# Reading an Antibody Interface on Exodeoxyribonuclease 7 Small Subunit

The target was the small subunit of exodeoxyribonuclease 7 from Alphaproteobacteria, possibly one domain of it. The binder was an antibody Fv, with a heavy (VH) and a light (VL) variable domain.

Target sequence: MADDIAALSFEDALAELETIVRGLEGGKQKLEEAITCYERGATLRRHCEAKLAEAEARVQAIVERADGSLALKAMD

Starting binder, VH and VL: VH: EVQLQESGPGLVKPSQSLSLTCTVTGYSITSGSDWNWLRQLPGNKLEWMGYIKDYGYTLYNPSLKRRISITRDTSKNQFFLQLNSVTTEDTATYYCARTGEDNLYGMDYWGQGTSVTVSS VL: DIQMTQTTSSLSASLGDRVTISCRASQDVFSFLNWYQQKPDGTVKLLIYYADDLESGVPSRFSGSGSGTDYSLTISNLDQDDIATYFCQQGFRIPYTFGGGTKLEIK

Co-folded model of the target and the binder:
Amino acid sequence: MADDIAALSFEDALAELETIVRGLEGGKQKLEEAITCYERGATLRRHCEAKLAEAEARVQAIVERADGSLALKAMD
Amino acid sequence: EVQLQESGPGLVKPSQSLSLTCTVTGYSITSGSDWNWLRQLPGNKLEWMGYIKDYGYTLYNPSLKRRISITRDTSKNQFFLQLNSVTTEDTATYYCARTGEDNLYGMDYWGQGTSVTVSS
Amino acid sequence: DIQMTQTTSSLSASLGDRVTISCRASQDVFSFLNWYQQKPDGTVKLLIYYADDLESGVPSRFSGSGSGTDYSLTISNLDQDDIATYFCQQGFRIPYTFGGGTKLEIK
Repeated sequence: MADDIAALSFEDALAELETIVRGLEGGKQKLEEAITCYERGATLRRHCEAKLAEAEARVQAIVERADGSLALKAMD
Repeated sequence: EVQLQESGPGLVKPSQSLSLTCTVTGYSITSGSDWNWLRQLPGNKLEWMGYIKDYGYTLYNPSLKRRISITRDTSKNQFFLQLNSVTTEDTATYYCARTGEDNLYGMDYWGQGTSVTVSS
Repeated sequence: DIQMTQTTSSLSASLGDRVTISCRASQDVFSFLNWYQQKPDGTVKLLIYYADDLESGVPSRFSGSGSGTDYSLTISNLDQDDIATYFCQQGFRIPYTFGGGTKLEIK
């Protein structure tokens, strides 16, 4: 289960996370499905955070290579 | 009373671009929901192509990734499909559809479908 | 991609019968499973969403069931108006995917 999440792009993981959150907020899920979806959602959230941190690091490297003459805004 | 209607040319030559319009009445495309394009290929093969969300974010089927564009004109309450570099394999009936908010992403309203043939 | 399989491509039944159409997902879709009816003229309607919830305006003789990877659509008291092709669709993971369809005929 977690291994299939690791292969997702940020955008695909975010779309799946949105589906899970809307299902949980809708209150129609059976208890076992809700627990499983909650656990999967937590894993997806961490995956999205990791992808975002990776992207921030790439942007920071671009800013540093620009030699400071006209730097792009750092992602903090 | 939400209604969707596809429109556009029924015949497109290979290597050209396919462009379709979905006109929506009875619900504003900026008020919620996902606004989808789908197609039905020969052999009953339904394929989700992508959507544009009510706030403008797009997401596409990876199988179409660099050929597809979905855009919109909110003043006309329309959204659009563009599929570039078409081949005969893109011959299909094309549908637009709304993903409902109350039914956990079921597509609750569909257009009538429009047939598009890609041929020399 | 999540593959959706409807192993029965065509089904023939009599008026008043009960039929069950099966759908299998290649992985768990957590009940984010929808059923659609496509009439011979090409029009498509949502019947069932979230595996077993009936869409507004759909007759109660339609019902859905299942969880995990195995889902079913049951049509009771078949009517002439039920001549159509029925598709399952997972709405859990992009790209959304459909089964190959089950064509229902009334003999």

Residues were numbered sequentially along each chain as shown, not by an antibody scheme.

## The site on the target

The patch of interest was mostly helical. It mixed acidic side chains (Asp4, Glu11, Asp12, Glu16, Glu18, Glu33) with basic ones (Arg22, Arg40) and small or greasy ones (Ala15, Thr19, Ile20). Leu8, Lys28 and Gln29 lay in loops.

Nothing was measured at the bench: the structures were computed, and each effect was called from how a structure prediction model scored the interface. For the starting binder, the model gave no placement on the target that could be trusted. Each design below was compared with the parent sequence, the best design up to that point.

## The light-chain loops

The first design carried VL Y50S/F92T, one mutation in CDR-L2 and one in CDR-L3. Predicted binding verdict for the pair: worsened. Both swapped an aromatic ring for a small polar side chain. Neither the parent sequence nor the new design had a reliable pose, so no contacts could explain the drop. The parent sequence stayed as it was.

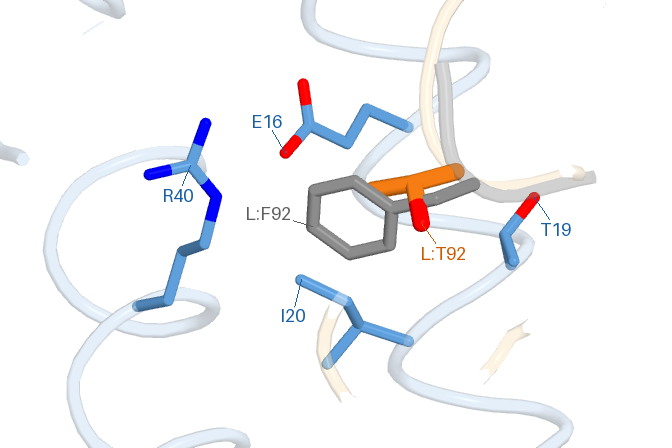
VL F92T, with the old side chain in gray, the new one in orange and the target's Glu16, Thr19, Ile20 and Arg40 in blue. Only one of the repeated predictions is pictured each time, with dashes for its possible hydrogen bonds; a bond that most other predictions lack is treated as absent in the text.

The next design combined VH Y57E/VL F30D/VL Y49R/VL D53F, touching CDR-H2, CDR-L1, the light-chain framework and CDR-L2. It was predicted to be a looser binder than the parent sequence. Three aromatic residues became charged, and one acidic residue became aromatic. With no dependable pose before or after, the cause stayed open, and none of the four was kept.

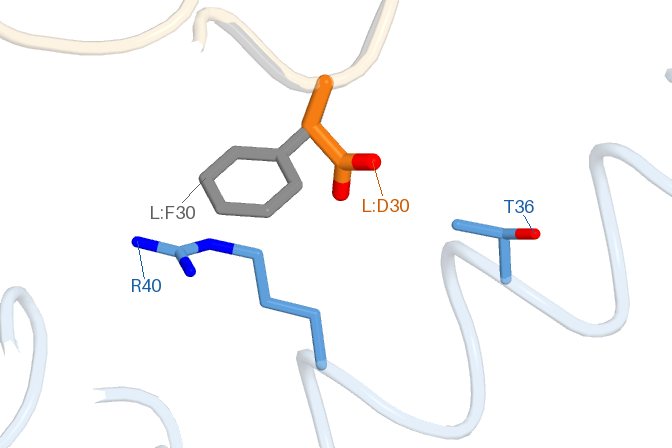
VL F30D, with the old binder laid onto the new pose, beside the target's Thr36 and Arg40.

VL F32L/R93T followed, in CDR-L1 and CDR-L3. The predicted affinity of this design trailed that of the parent sequence. Leucine kept position 32 greasy but removed its ring, while threonine removed the positive charge at 93. Again there was no trustworthy pose to read, and the parent sequence was unchanged.

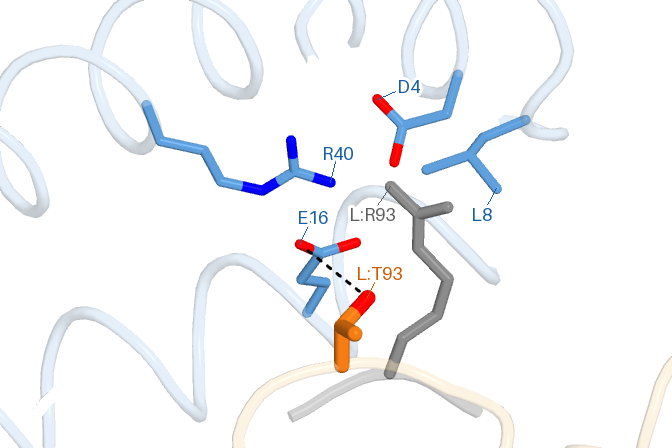
VL R93T beside the target's Asp4, Leu8, Glu16 and Arg40.

## CDR-H3 and CDR-L3 over the central helix

The next design carried VH L104Y/VL F30Y/VL F92I/VL I94P. Predicted binding verdict: improved, by a large margin. A readable pose now appeared. The VH Tyr104 side chain hydrogen-bonded to the backbone of Gly23 and packed on Gly23 and Lys28. VL Tyr30 packed on Thr36 and Arg40 and hydrogen-bonded to Arg40. VL Ile92 lay against Glu16 and Ile20, its backbone bonded to Thr19, and VL Pro94 rested on Ala15. The new polar and greasy groups probably found matching partners, but the four mutations were not separated. All four were carried forward.

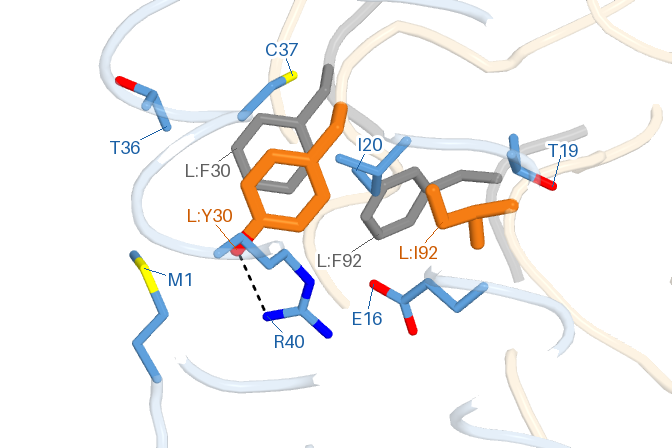
VL F30Y and F92I beside the target's Met1, Glu16, Thr19, Ile20, Thr36, Cys37 and Arg40.

From this new parent sequence came VH E101W/Y104W/Y105R with VL R93H. It was predicted to be a much looser binder. VH Glu101 had made a backbone hydrogen bond to Arg22; Trp101 only grazed it. Trp104 gained packing on Arg22 and Gly26. VH Tyr105 had hydrogen-bonded to Glu18 and packed on Glu18, Thr19 and Arg22. Arg105 formed a salt bridge with Glu18 and a hydrogen bond to Thr19, but lay near Arg22, and that like charge may have cost it. VL His93 kept its packing on Leu8 and Glu16 but replaced arginine's salt bridge to Glu16 with a hydrogen bond. The parent sequence stood.

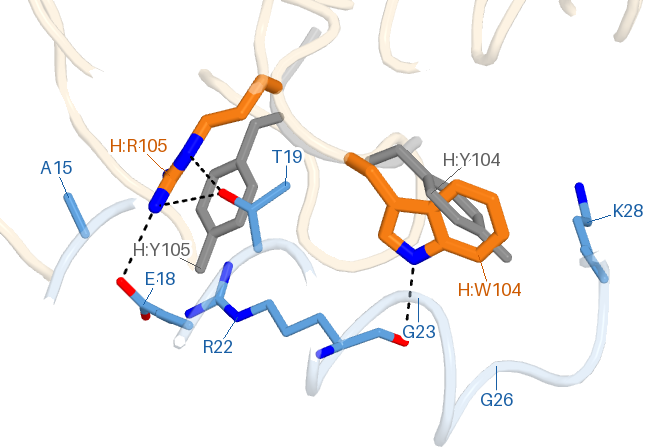
VH Y104W and Y105R beside the target's Ala15, Glu18, Thr19, Arg22, Gly23, Gly26 and Lys28.

VH Y105W/VL F32N/VL D53E/VL I92Y came next. Its predicted affinity trailed that of the parent sequence. VH Trp105 kept only the packing on Arg22. VL Tyr92 added hydrogen bonds to Glu16 and Arg40 and packing on Thr19, so extra contacts did not guarantee a gain. VL Glu53 held aspartate's salt bridge to Lys28. VL Phe32 had packed on Thr19 and Ile20; polar Asn32 lost Ile20, a greasy contact whose absence may have hurt. None of these mutations was kept.

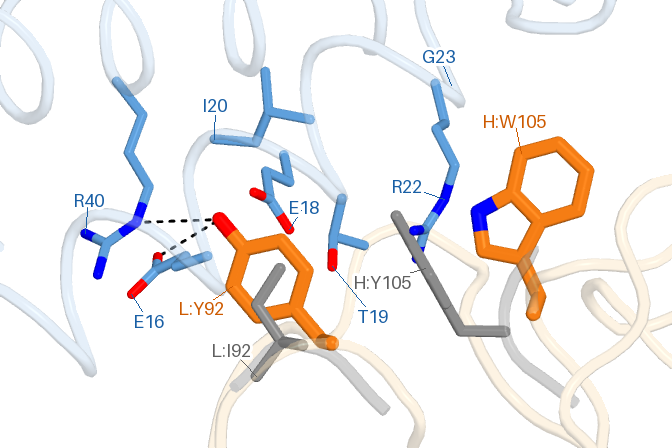
VL I92Y and VH Y105W beside the target's Glu16, Glu18, Thr19, Ile20, Arg22, Gly23 and Arg40.

## CDR-L1 and the Ala15 contact

VL Q27Y/P94Y was tried next. Predicted binding verdict: worsened, and heavily. In the parent sequence, Gln27 had just grazed Asp4, while Pro94 packed on Ala15. The new design lost its dependable pose altogether. One inference is that a large ring at 94 fitted poorly where proline had been compact, though Q27Y changed at the same time. The parent sequence was retained.

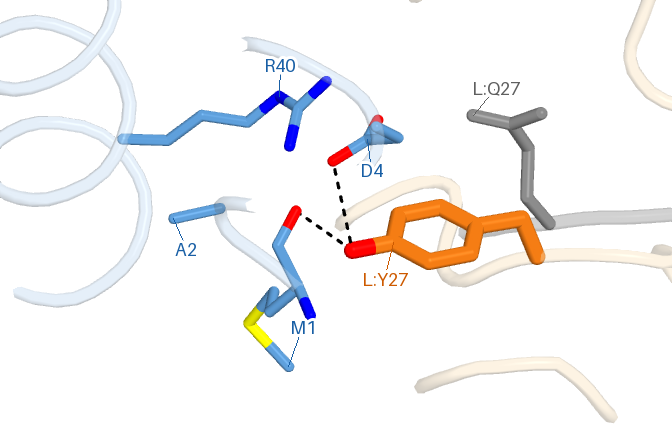
VL Q27Y beside the target's Met1, Ala2, Asp4 and Arg40.

VL Y30F/P94W was likewise predicted to make a much looser binder. Tyr30 had packed on Thr36 and Arg40 and hydrogen-bonded to Arg40. Phenylalanine has the ring but no hydroxyl, so it could not make that bond, which may be part of the cause. Trp94 replaced the compact proline in the same design, and the pose was lost, so the two effects could not be told apart. Neither mutation was kept.

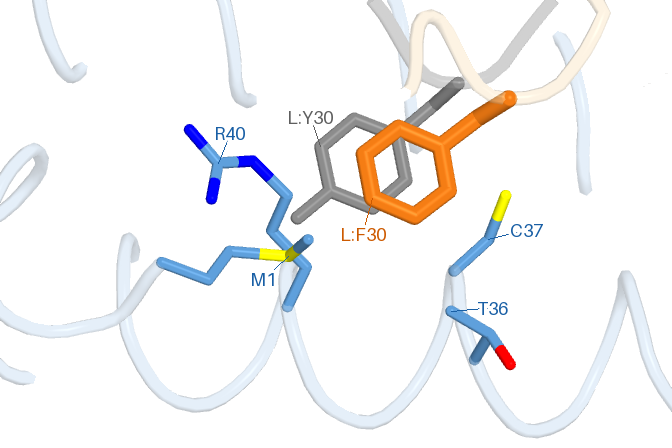
VL Y30F beside the target's Met1, Thr36, Cys37 and Arg40.

VH Y105T/VL P94Y followed. Its predicted affinity trailed far behind that of the parent sequence. VH Tyr105 had bonded to Glu18 and packed on Glu18, Thr19 and Arg22, and VL Pro94 had rested on Ala15. No trustworthy pose survived, so the contacts could not show which change mattered; bulk at position 94 was again a suspect. The parent sequence stayed in place.

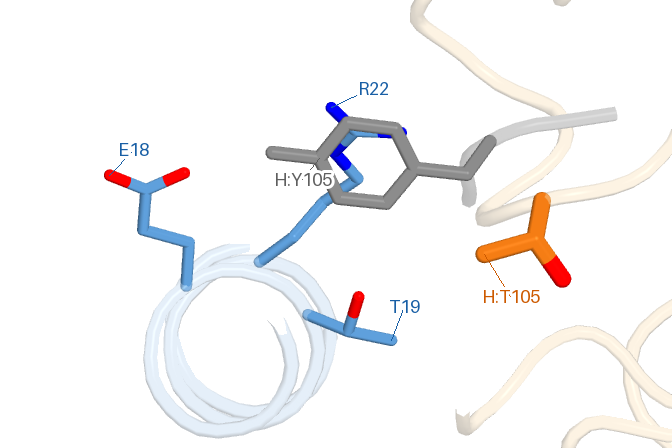
VH Y105T beside the target's Glu18, Thr19 and Arg22.

## CDR-L2 and the Lys28 loop

The next design was VH G100F/VL Y50R. Predicted binding verdict: worsened. VH Gly100 had brushed Arg22, whereas Phe100 found no lasting partner, and a greasy ring left without one is plausibly unfavorable. VL Tyr50 had packed on Gln29 and hydrogen-bonded to it; Arg50 kept only the packing. Nearby, VH Glu101 exchanged its backbone bond to Arg22 for a salt bridge, and VH Tyr104 gave up its bond to Gly23's backbone and packed on Arg22. Both mutations were dropped.

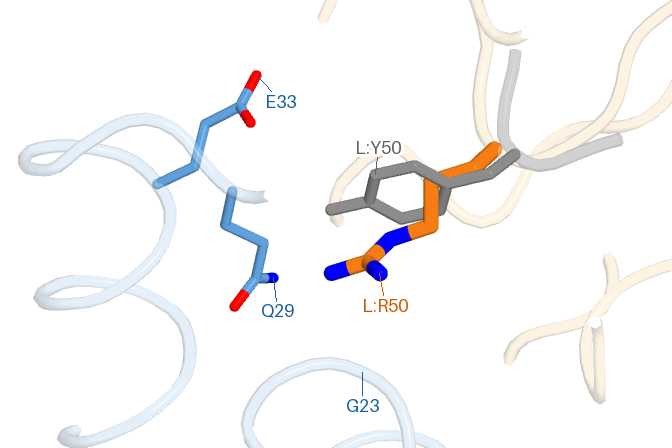
VL Y50R beside the target's Gly23, Gln29 and Glu33.

VL Q27H/Y30D returned to CDR-L1 and was predicted to make a much looser binder. Asp30 carried a charge opposite to that of Arg40, yet the reliable pose disappeared. Aspartate lacks the ring with which tyrosine had packed on Thr36 and Arg40, a likely but unproven reason, since Q27H came along with it. The parent sequence was kept.

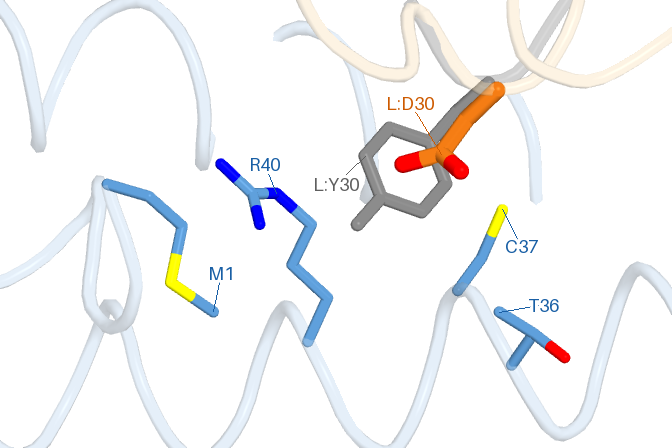
VL Y30D beside the target's Met1, Thr36, Cys37 and Arg40.

VH Y105D/VL P94R came next. Its predicted affinity about equaled that of the parent sequence. VH Asp105 gave up Glu18, held Thr19 through packing and a hydrogen bond, and formed a salt bridge with Arg22. VL Arg94 still packed on Ala15 and added hydrogen bonds to Ala15's backbone and to Thr19, though it sat near like-charged Arg22. VL Arg93 gained a salt bridge with Asp4 but lost its packing on Glu16. Gains and losses probably offset one another. With no advantage predicted, the parent sequence remained.

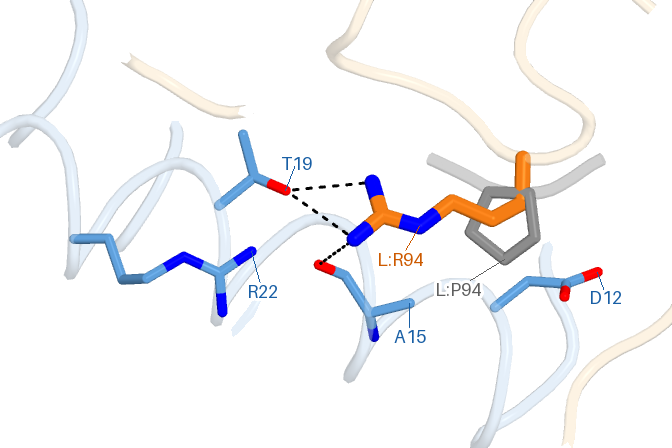
VL P94R beside the target's Asp12, Ala15, Thr19 and Arg22.

VL Y49D/D53E then changed two residues facing Lys28. Predicted binding verdict: steady. Tyr49 had hydrogen-bonded to Lys28, but Asp49 made no lasting contact. Asp53 had packed on Lys28 and formed a salt bridge with it, but Glu53 only skimmed it. VH Tyr104 also lost its bond to Gly23's backbone. The contacts to Lys28 may therefore have contributed little. Neither mutation was carried forward.

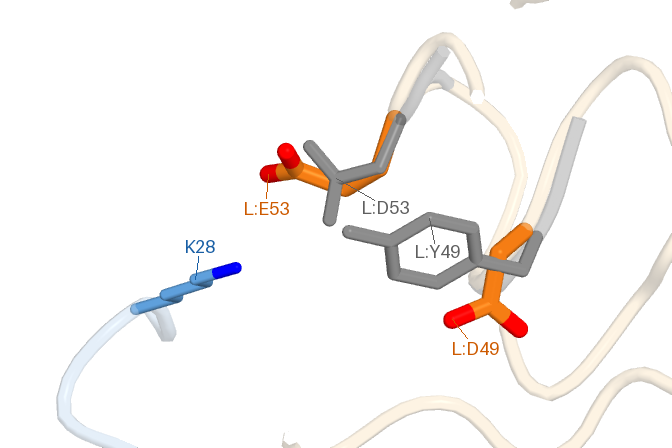
VL D53E and Y49D beside the target's Lys28.

## CDR-H2 and the acidic patch

VH L59R/Y105P was predicted to make a tighter binder than the parent sequence. Leu59, in CDR-H2, had packed on Glu11. Arg59 kept that packing, its side chain hydrogen-bonded to Glu11's backbone, and it formed a salt bridge with Asp12. This match of opposite charges is a reasonable explanation, though Y105P was present too. Pro105 kept only the packing on Thr19, while Tyr104 moved from Gly23 to Thr19 and Arg22. Both mutations joined the parent sequence.

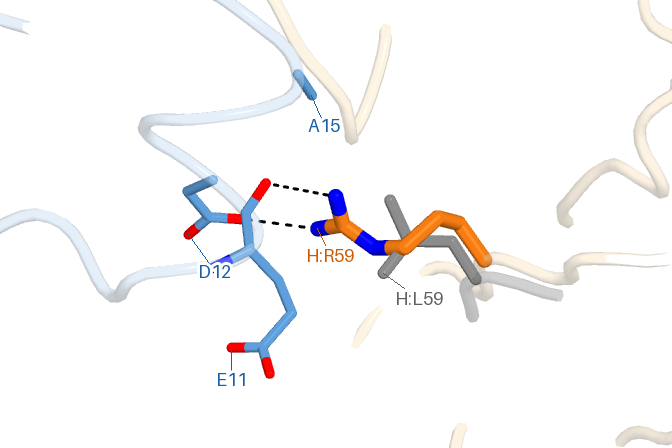
VH L59R beside the target's Glu11, Asp12 and Ala15.

Against this updated parent sequence, VH K53L/VL I92M had a predicted affinity that trailed by a wide margin. VL Met92 preserved every contact of isoleucine: packing on Glu16 and Ile20, and the backbone bond to Thr19. VH Lys53 had formed a salt bridge with Glu18, and uncharged Leu53 made no stable contact. That lost charge pairing is the likelier reason, although VH Pro105 also left Thr19. The parent sequence stood.

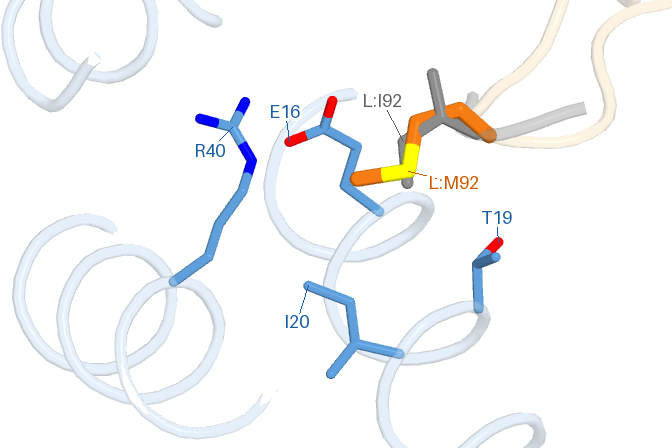
VL I92M beside the target's Glu16, Thr19, Ile20 and Arg40.

Next came VH R59Y/VL F32H/VL Y49W/VL D52A. Predicted binding verdict: much worsened. VH Tyr59 still packed on Glu11 and hydrogen-bonded to Asp12, but it had no charge with which to keep the salt bridge, a plausible loss. VL His32 held Thr19 but not Ile20 or Gly23. VL Trp49 packed on Lys28 in place of tyrosine's hydrogen bond, and position 52 had no steady contact before or after. None of the four was kept.

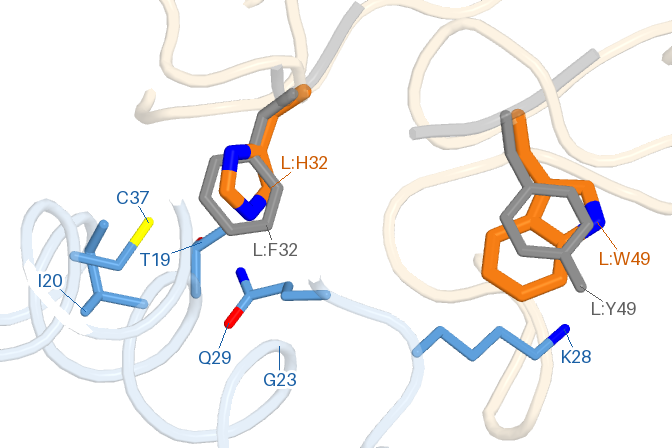
VL F32H and Y49W beside the target's Thr19, Ile20, Gly23, Lys28, Gln29 and Cys37.

VH K53E/Y57F/Y104A with VL D53L was predicted to make a looser binder. VH Glu53 put a negative charge near Glu18 where lysine had made a salt bridge, which probably counted against it. VH Phe57 lost a faint contact with Glu11, and Ala104 gave up tyrosine's packing on Thr19 and Arg22. VL Leu53 gained packing on Lys28. The parent sequence was left unchanged.

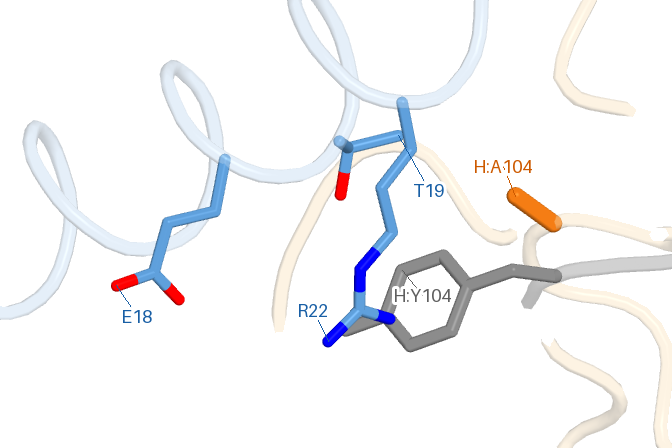
VH Y104A beside the target's Glu18, Thr19 and Arg22.

## The final design

The best design overall was therefore the starting binder with VH L59R/L104Y/Y105P and VL F30Y/F92I/I94P. It was predicted to bind far better than the start, with moderate confidence in its pose.

Final binder, VH and VL: VH: EVQLQESGPGLVKPSQSLSLTCTVTGYSITSGSDWNWLRQLPGNKLEWMGYIKDYGYTRYNPSLKRRISITRDTSKNQFFLQLNSVTTEDTATYYCARTGEDNYPGMDYWGQGTSVTVSS VL: DIQMTQTTSSLSASLGDRVTISCRASQDVYSFLNWYQQKPDGTVKLLIYYADDLESGVPSRFSGSGSGTDYSLTISNLDQDDIATYFCQQGIRPPYTFGGGTKLEIK

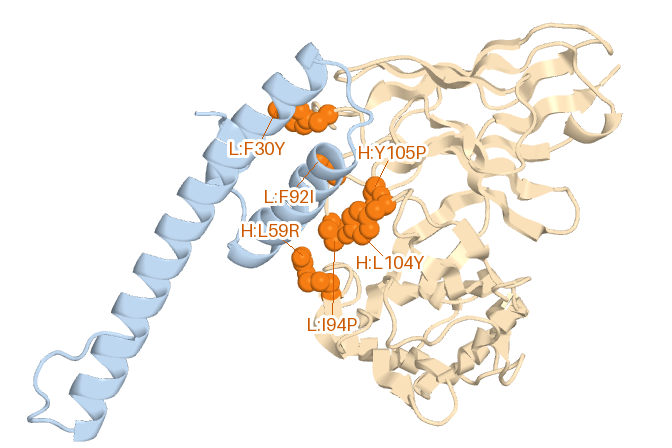
The whole final complex, with the target in pale blue, the binder in pale orange and the side chains that differ from the start as orange spheres.

## What this target wants from a binder

The predictions favored positive charge in CDR-H2. Arginine at VH 59 suited Glu11 and Asp12, and lysine at VH 53 suited Glu18; designs with neutral or acidic replacements fared worse, always alongside other changes. In CDR-H3, tyrosine at VH 104 packed on Thr19 and Arg22, and designs with tryptophan or alanine there ranked lower. VH 105 was less clear: proline belonged to the best design and aspartate to a steady one, while arginine, tryptophan and threonine appeared in weaker ones.

In the light chain, position 30 favored tyrosine, with both a ring and a hydroxyl for Thr36 and Arg40. Position 32 favored phenylalanine against Thr19, Ile20 and Gly23. Position 92 favored isoleucine beside Glu16 and Ile20, though methionine made the same contacts. Arginine at 93 paired with Glu16, and tyrosine at 50 served Gln29. Position 94 favored compact proline on Ala15; arginine was tolerated in one pairing, but tyrosine and tryptophan appeared only in designs that lost their pose.

The contacts to Lys28 from VL 49 and 53 looked less critical. The main things to avoid, on these predictions, were acidic or greasy side chains facing Glu18, large rings over Ala15, and the loss of tyrosine at VL 30. Most mutations were tested in combination, so these remain preferences to test one at a time.